Designing a nanobody against a phosphopantetheine binding protein

The target, a phosphopantetheine binding protein from Micrococcales (possibly one domain of it), has the sequence: MNETAFKEALATFATEPAENLSMTDELDEIGIDSISVFELMIKLEDVVGEHATKIDDDMSTVQDLYDHVRKAAELHASA

The starting nanobody has the sequence: EVQLVESGGGLVQPGGSLRLSCTASGMTESIHFWGWYRQAPGNQRELAATISYDGTTDYADSVKGRFTISRDKNTVYLQMNSLKPEDTAVYYCHLLLELGKYSFSAYWGQGTQVTVSS

Predicted structure:
């Protein structure tokens, strides 16, 4: 999943449209909470699988969440 | 380990009503969210309704005014009224336990079939 597609999916839950999102944005500042992250992972279930429902709590930015999504997608593809 | 058991599904005519139940057993963290998701054949699983530990509810636009989520201790209910054929799906109960900021565990029921057919 590329950054553009990821931002479009994330924007569904954010306070800004995808074109205004930056990978360095803080998740809290764009309105993303734990429930939003969970709902995003369910929306992406076909790509990321069940592994996406367990996330480290050291995330703070859009980049951090994207890195987690890429890791989950890699694990799902290798299953 | 948390286990979720759903019940209450079935076959109903358009305009009818059903009430789904989901009972949790096992340990529950202090911050948690209940939800009902549904999946129609050929579609992705979609959120229908949520209720948080403090009683706050939220609904998908497609079910607002027709579905009501409620909770009594370790049991969550989904009252479904004015059912339509497009509500036909397998309904899954879920429990989300928040373990920390952006850290959570999700549990799912086995699913219960709801069929709305004339």

The site combines a hydrophobic helical face, with target residues I35, V37, F38, M41 and I42, and acidic surroundings, including D28, D33 and a loop running through T53, K54, I55, D56, D57 and M59. The nanobody meets it mainly with CDR3, helped by framework residues Y37, Q44 and W108. Numbering is sequential along each chain and follows no antibody scheme. All structures and binding effects here are computed predictions, not experimental measurements.

We begin with L96E/Y102H, both in CDR3. L96 rests on the target's I35 and F38, while Y102 lies against L27, I32, D33, V37 and M59 and hydrogen bonds to I32 and S34. The variant ranks worse, and the starting design remains the running best. No reliable pose emerges, so new contacts cannot be read. A carboxylate on a hydrophobic patch is a plausible cost, but so is the smaller ring at 102.

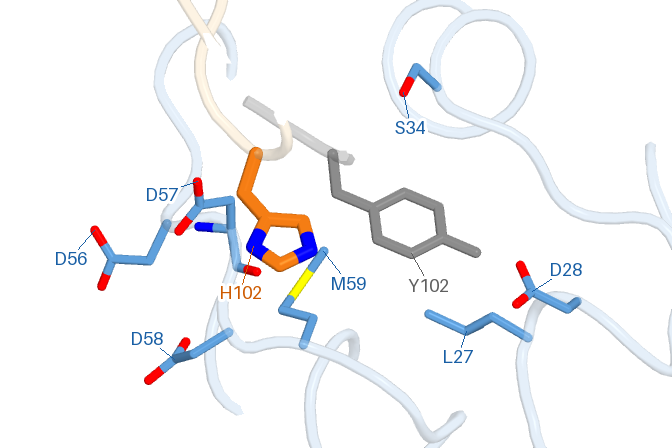
Y102H, laid onto the earlier design's pose, near target L27, D28, S34 and M59, with the old side chain gray, the new one orange and target residues blue. Throughout, dashed lines are the polar contacts of just the one model drawn; the text counts only contacts that most of the models share.

H94Y changes a CDR3 histidine that touches the target's F38. Predicted affinity increases, and this becomes the running best. Tyrosine touches the same residue, while the binder's Y102 loses its backbone hydrogen bond to S34. With no new partner to explain the gain, we can only infer that the larger ring fits F38 better.

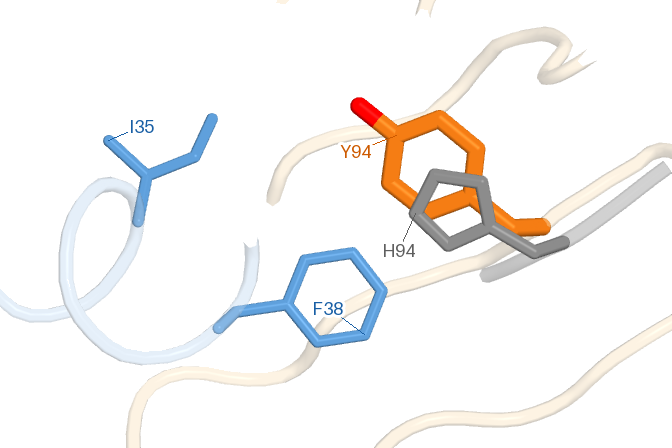
H94Y beside target I35 and F38.

In S103K/A106G, the old serine hydrogen bonds to the backbone of target I55 and the old alanine contacts F38. The ranking is essentially unchanged, so neither mutation is kept. K103 forms a salt bridge with the target's D58, and G106 gives up F38 for a backbone hydrogen bond with T53. Gains and losses may cancel, and exposed salt bridges often contribute little.

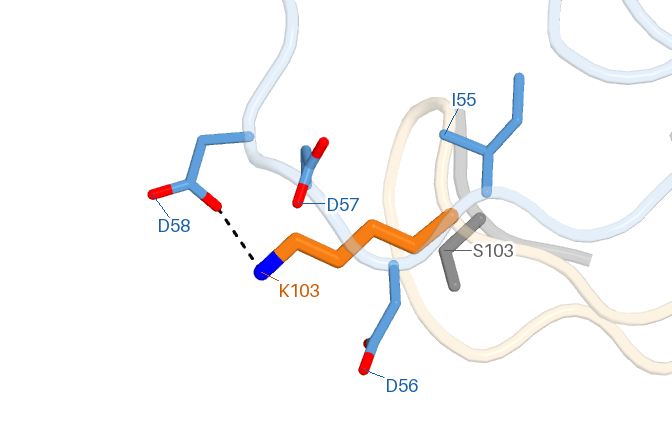
S103K beside target I55, D56, D57 and D58.

L96F replaces the leucine lying on target I35 and F38. The modelled interaction gets stronger, and F96 joins Y94 in the running best. Phenylalanine keeps both contacts and also reaches S34. A broad, flat side chain probably covers more of this hydrophobic face.

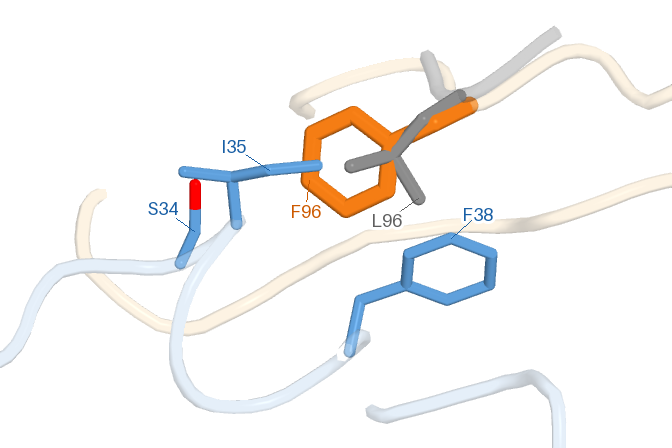
L96F beside target S34, I35 and F38.

F33R/Y102Q pairs a CDR1 mutation with one in CDR3. F33 by now only grazes the target's I35, whereas Y102 contacts L27, I32, D33 and M59 and hydrogen bonds to the backbone of D28 and I32. The variant ranks better, and both mutations are carried forward. R33 settles against I35, and Q102 touches L27 and V37 while keeping the bond to I32. Arginine may suit an acidic target, though it forms no salt bridge, and neither mutation can be credited alone.

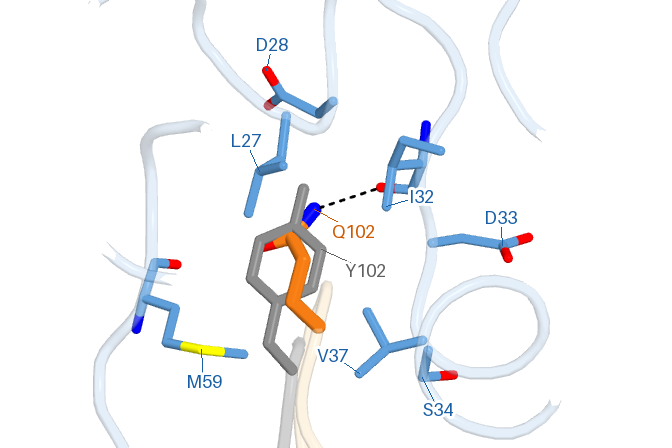
Y102Q among target L27, D28, I32, D33, V37 and M59.

Q102Y/S103G restores the tyrosine and removes the neighboring side chain. Beforehand, Q102 touches target L27, V37 and I32, and S103 leans on D56. Predicted affinity rises, giving a new running best. Y102 spreads over L27, D28, I32, D33 and M59, and the backbones of binder residues 101, 102 and 103 now hydrogen bond to the target's D57. The binder's L99 also reaches K54, and F104 reaches M41. Glycine may let the loop adopt a shape that offers its backbone to D57, although the returning tyrosine could contribute too.

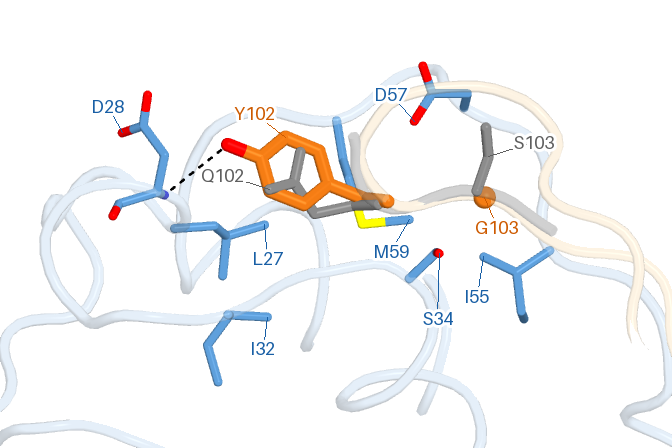
Q102Y/S103G among target L27, D28, I32, I55, D57 and M59.

Y102L/G103A alters the same pair, with Y102 in the pocket around target L27 and M59 and both residues bonded to D57. The modelled interaction weakens, and the variant is dropped. Leucine retains most of the pocket contacts but cannot hydrogen bond to D28, and alanine only brushes the target. The backbone bonds to D57 disappear, suggesting that one or both mutations shift the loop.

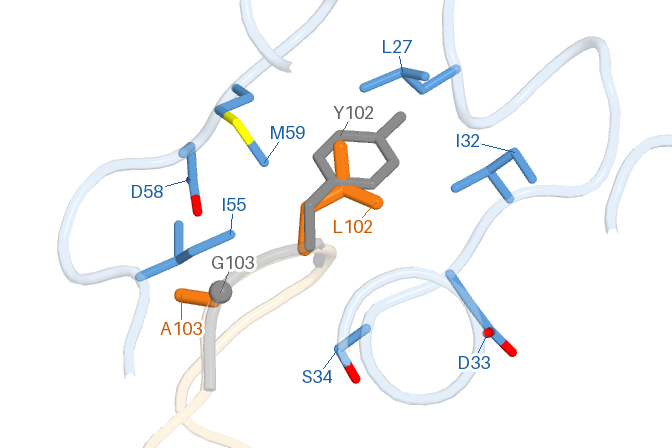
Y102L/G103A among target L27, I32, D33, I55 and M59.

Y94H puts histidine back where tyrosine contacts the target's F38. Predicted affinity decreases, so Y94 stays. Histidine still touches F38, but the binder's Y102 loses contact with D28 and F104 with M41. Tyrosine has now ranked above histidine in two backgrounds, which supports a real preference in the predictions.

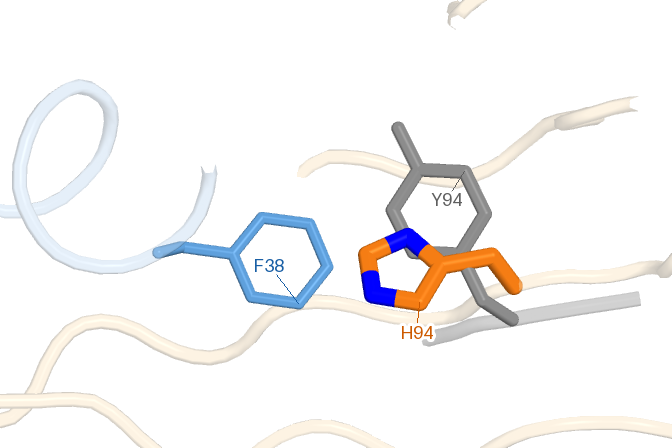
Y94H beside target F38.

F104Y adds a hydroxyl to a CDR3 ring that lies among target V37, F38, M41, T53 and I55 and shares a backbone hydrogen bond with I55. Predicted affinity holds about level, and F104 is retained. Tyrosine bonds to the backbone of A52 but loses M41 and T53. The polar gain seems to offset the lost packing.

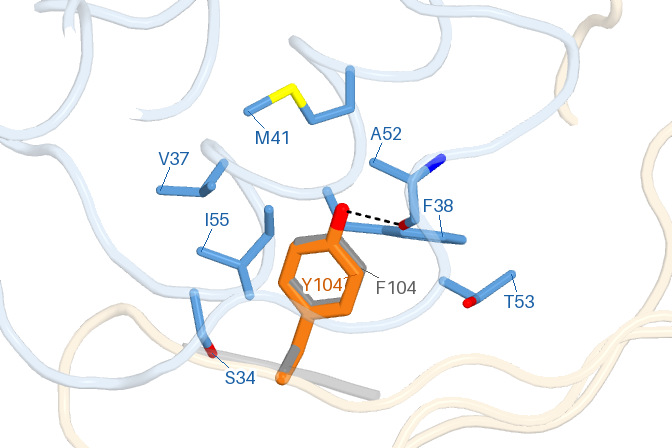
F104Y among target V37, F38, M41, A52, T53 and I55.

Next comes K101Y/G103N. K101 forms a salt bridge with the target's D28 and backbone hydrogen bonds with S34 and D57, and G103 also bonds to D57. The variant ranks far worse and is set aside. Y101 manages a hydrogen bond to D28, and N103 touches D56, but the salt bridge and the bonds to D57 are gone. Lost charge pairing and a reshaped loop could each be responsible.

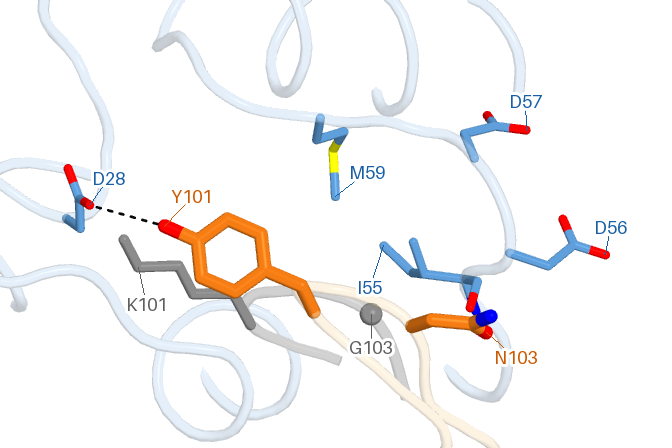
K101Y/G103N near target D28, I55, D56, D57 and M59.

L99M/F104Y changes the leucine that contacts target K54 along with the ring beside V37, F38 and M41. The modelled interaction is about as strong as before, and the running best stands. M99 leaves K54 and only skims D57, while Y104 again bonds to A52. Since F104Y alone is neutral, methionine appears tolerated, and the K54 contact may be dispensable.

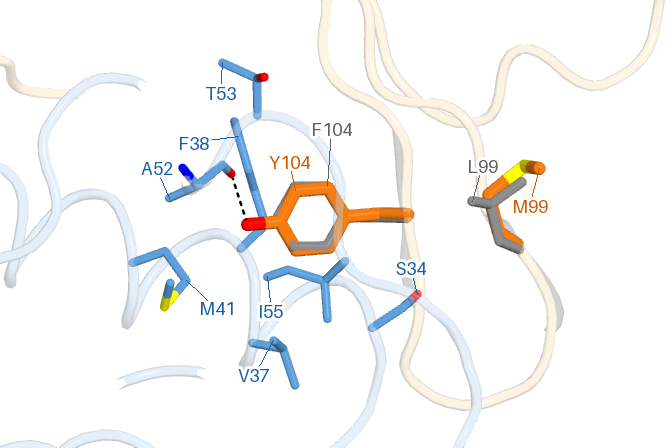
L99M/F104Y, with target V37, F38, M41, A52, T53 and I55.

G100I places a branched side chain on a CDR3 residue that makes only glancing contact with target S34 and D57. Predicted affinity falls sharply, and the glycine stays. Isoleucine presses on D56 and D57, while the binder's K101 loses its backbone bonds to S34 and D57, and Y102 its bond to D57. Glycine probably permits a turn that isoleucine cannot make. A residue can matter greatly while hardly touching the target.

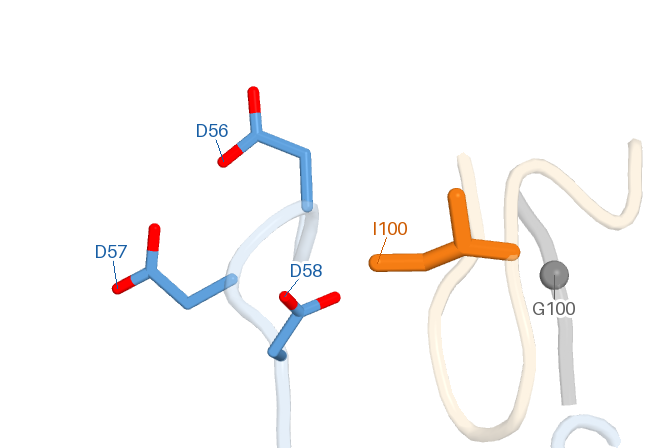
G100I beside target D56, D57 and D58.

Y94W/G103R enlarges both the ring on target F38 and the glycine bonded to D57. This variant ranks worse and is not kept. W94 reaches I35 as well as F38, and R103 forms a salt bridge with D56, yet the binder's K101 loses its backbone bonds to S34 and D57. The new contacts may not repay the disturbance to the loop, though tryptophan's own effect is unresolved.

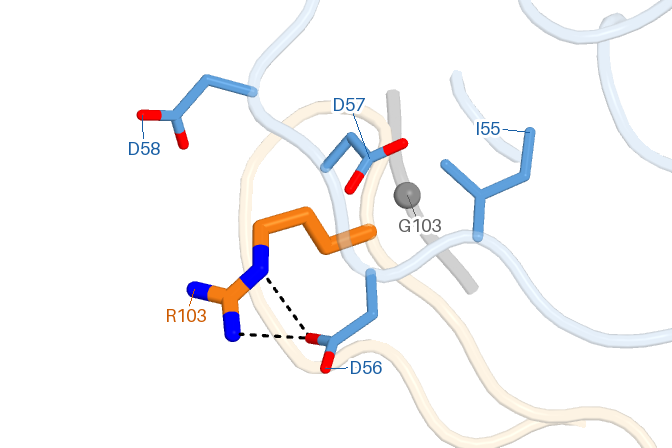
G103R beside target I55, D56, D57 and D58.

Y102P replaces the tyrosine that fills the pocket by target L27 and M59 and bonds to D28 and D57. The modelled interaction gets weaker, so tyrosine remains. Proline still contacts L27, D33 and M59 and picks up V37, but it has no backbone NH to offer D57. Neighboring K101 loses its salt bridge and backbone bonds too, as we might expect if proline bends the loop differently.

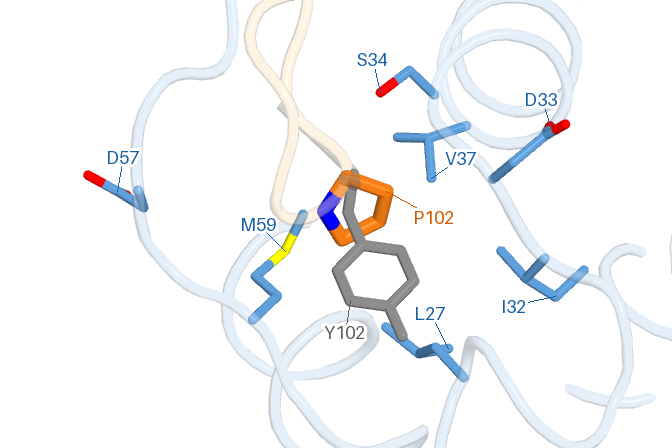
Y102P among target L27, I32, D33, V37, D57 and M59.

Y53N changes a binder residue in CDR2 that has no persistent contact with the target. The variant ranks about the same and is not adopted. Asparagine makes no lasting contact either, so this position probably lies outside the interface.

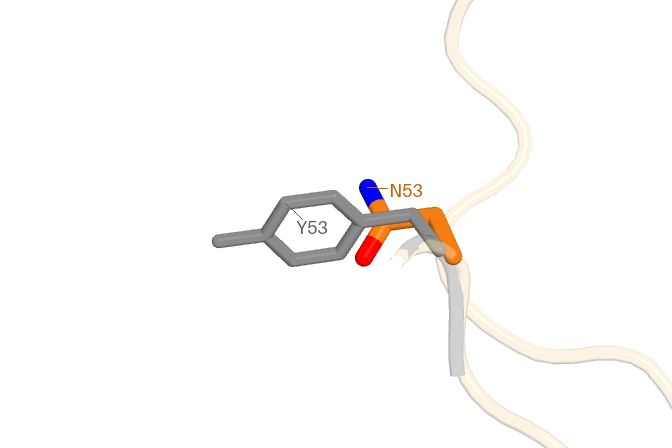
Y53N, with no target residue close enough to be drawn.

L99F puts a ring in place of the leucine on target K54. Predicted affinity drops steeply, and L99 is kept. Phenylalanine only brushes I55, D56 and D57, while the binder's Y102 loses D28 and I32, and F104 loses M41. Methionine also gives up K54 without evident cost, so the likelier trouble is a rigid, bulky ring unsettling its neighbors.

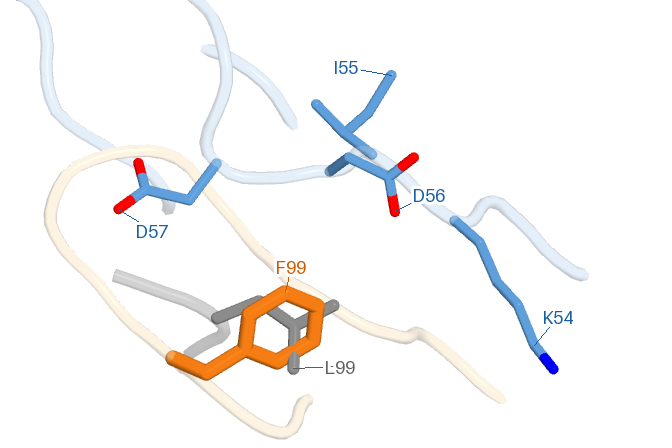
L99F beside target K54, I55, D56 and D57.

L99F/Y102L again replaces the leucine on target K54, together with the tyrosine that bonds to D28 and D57. The modelled interaction is much weaker, leaving the running best unchanged. F99 makes only faint contact with D57, and L102 keeps L27, D33, M59 and the D57 bond but loses D28 and I32. L99F alone causes a large loss, so we learn little about leucine at 102.

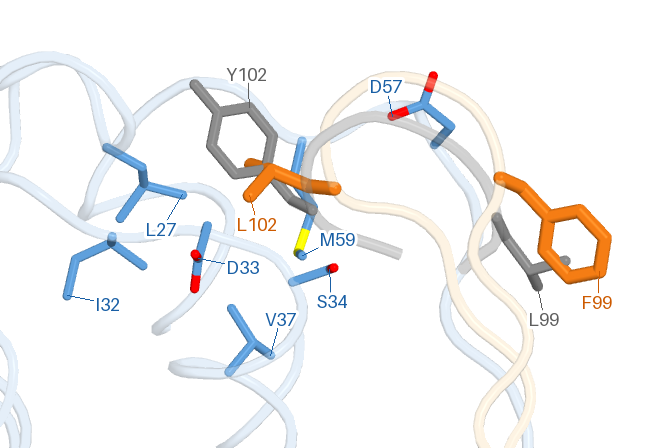
L99F/Y102L, with target L27, I32, D33, D57 and M59.

Y102D/F104Y changes the tyrosine beside target L27, D28 and D33 and the phenylalanine on V37 and F38. It ranks far worse and is discarded. Y104 keeps most of its contacts, but D102 touches only M59, and the binder's K101 loses its salt bridge and backbone bonds. Because F104Y alone is neutral, aspartate is the likely cause: it is too short to cover the pocket and brings negative charge near target carboxylates.

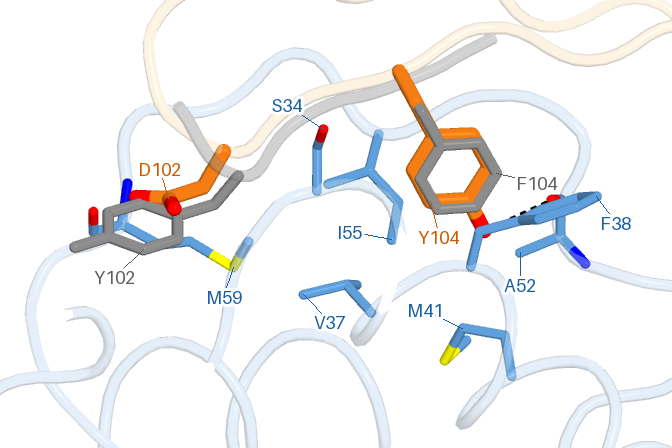
Y102D/F104Y, with target V37, F38, M41, I55 and M59.

The best design overall is the starting nanobody with F33R/H94Y/L96F/S103G. It ranks far better than the start, and its interface is predicted with confidence.

Its sequence is: EVQLVESGGGLVQPGGSLRLSCTASGMTESIHRWGWYRQAPGNQRELAATISYDGTTDYADSVKGRFTISRDKNTVYLQMNSLKPEDTAVYYCYLFLELGKYGFSAYWGQGTQVTVSS

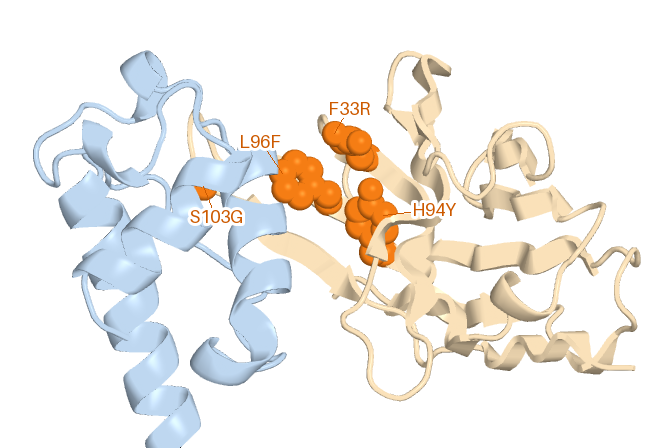
The final complex, with the target pale blue, the binder pale orange and side chains that differ from the start as orange spheres.

What does this target want from a binder? The predictions favor aromatic cover for its hydrophobic face around F38: tyrosine at binder position 94, phenylalanine at 96, and phenylalanine or tyrosine at 104, with framework Y37 and W108 alongside. Arginine at 33 lies on the target's I35, although its benefit is never isolated.

At the acidic edge, the predictions favor a CDR3 that offers its backbone to the target's D57, S34 and I55. The best arrangement has glycine at 100 and 103, lysine at 101 paired with D28, and tyrosine at 102 against L27, I32 and M59, though glutamine there also appears in an improved variant. Position 99 accepts leucine or methionine. The things to avoid are a ring at 99, bulk at 100, proline at 102, and probably acidic residues at 96 and 102. Extra salt bridges from position 103 come with no predicted gain, so preserving the shape of this loop looks more useful than adding charge to it.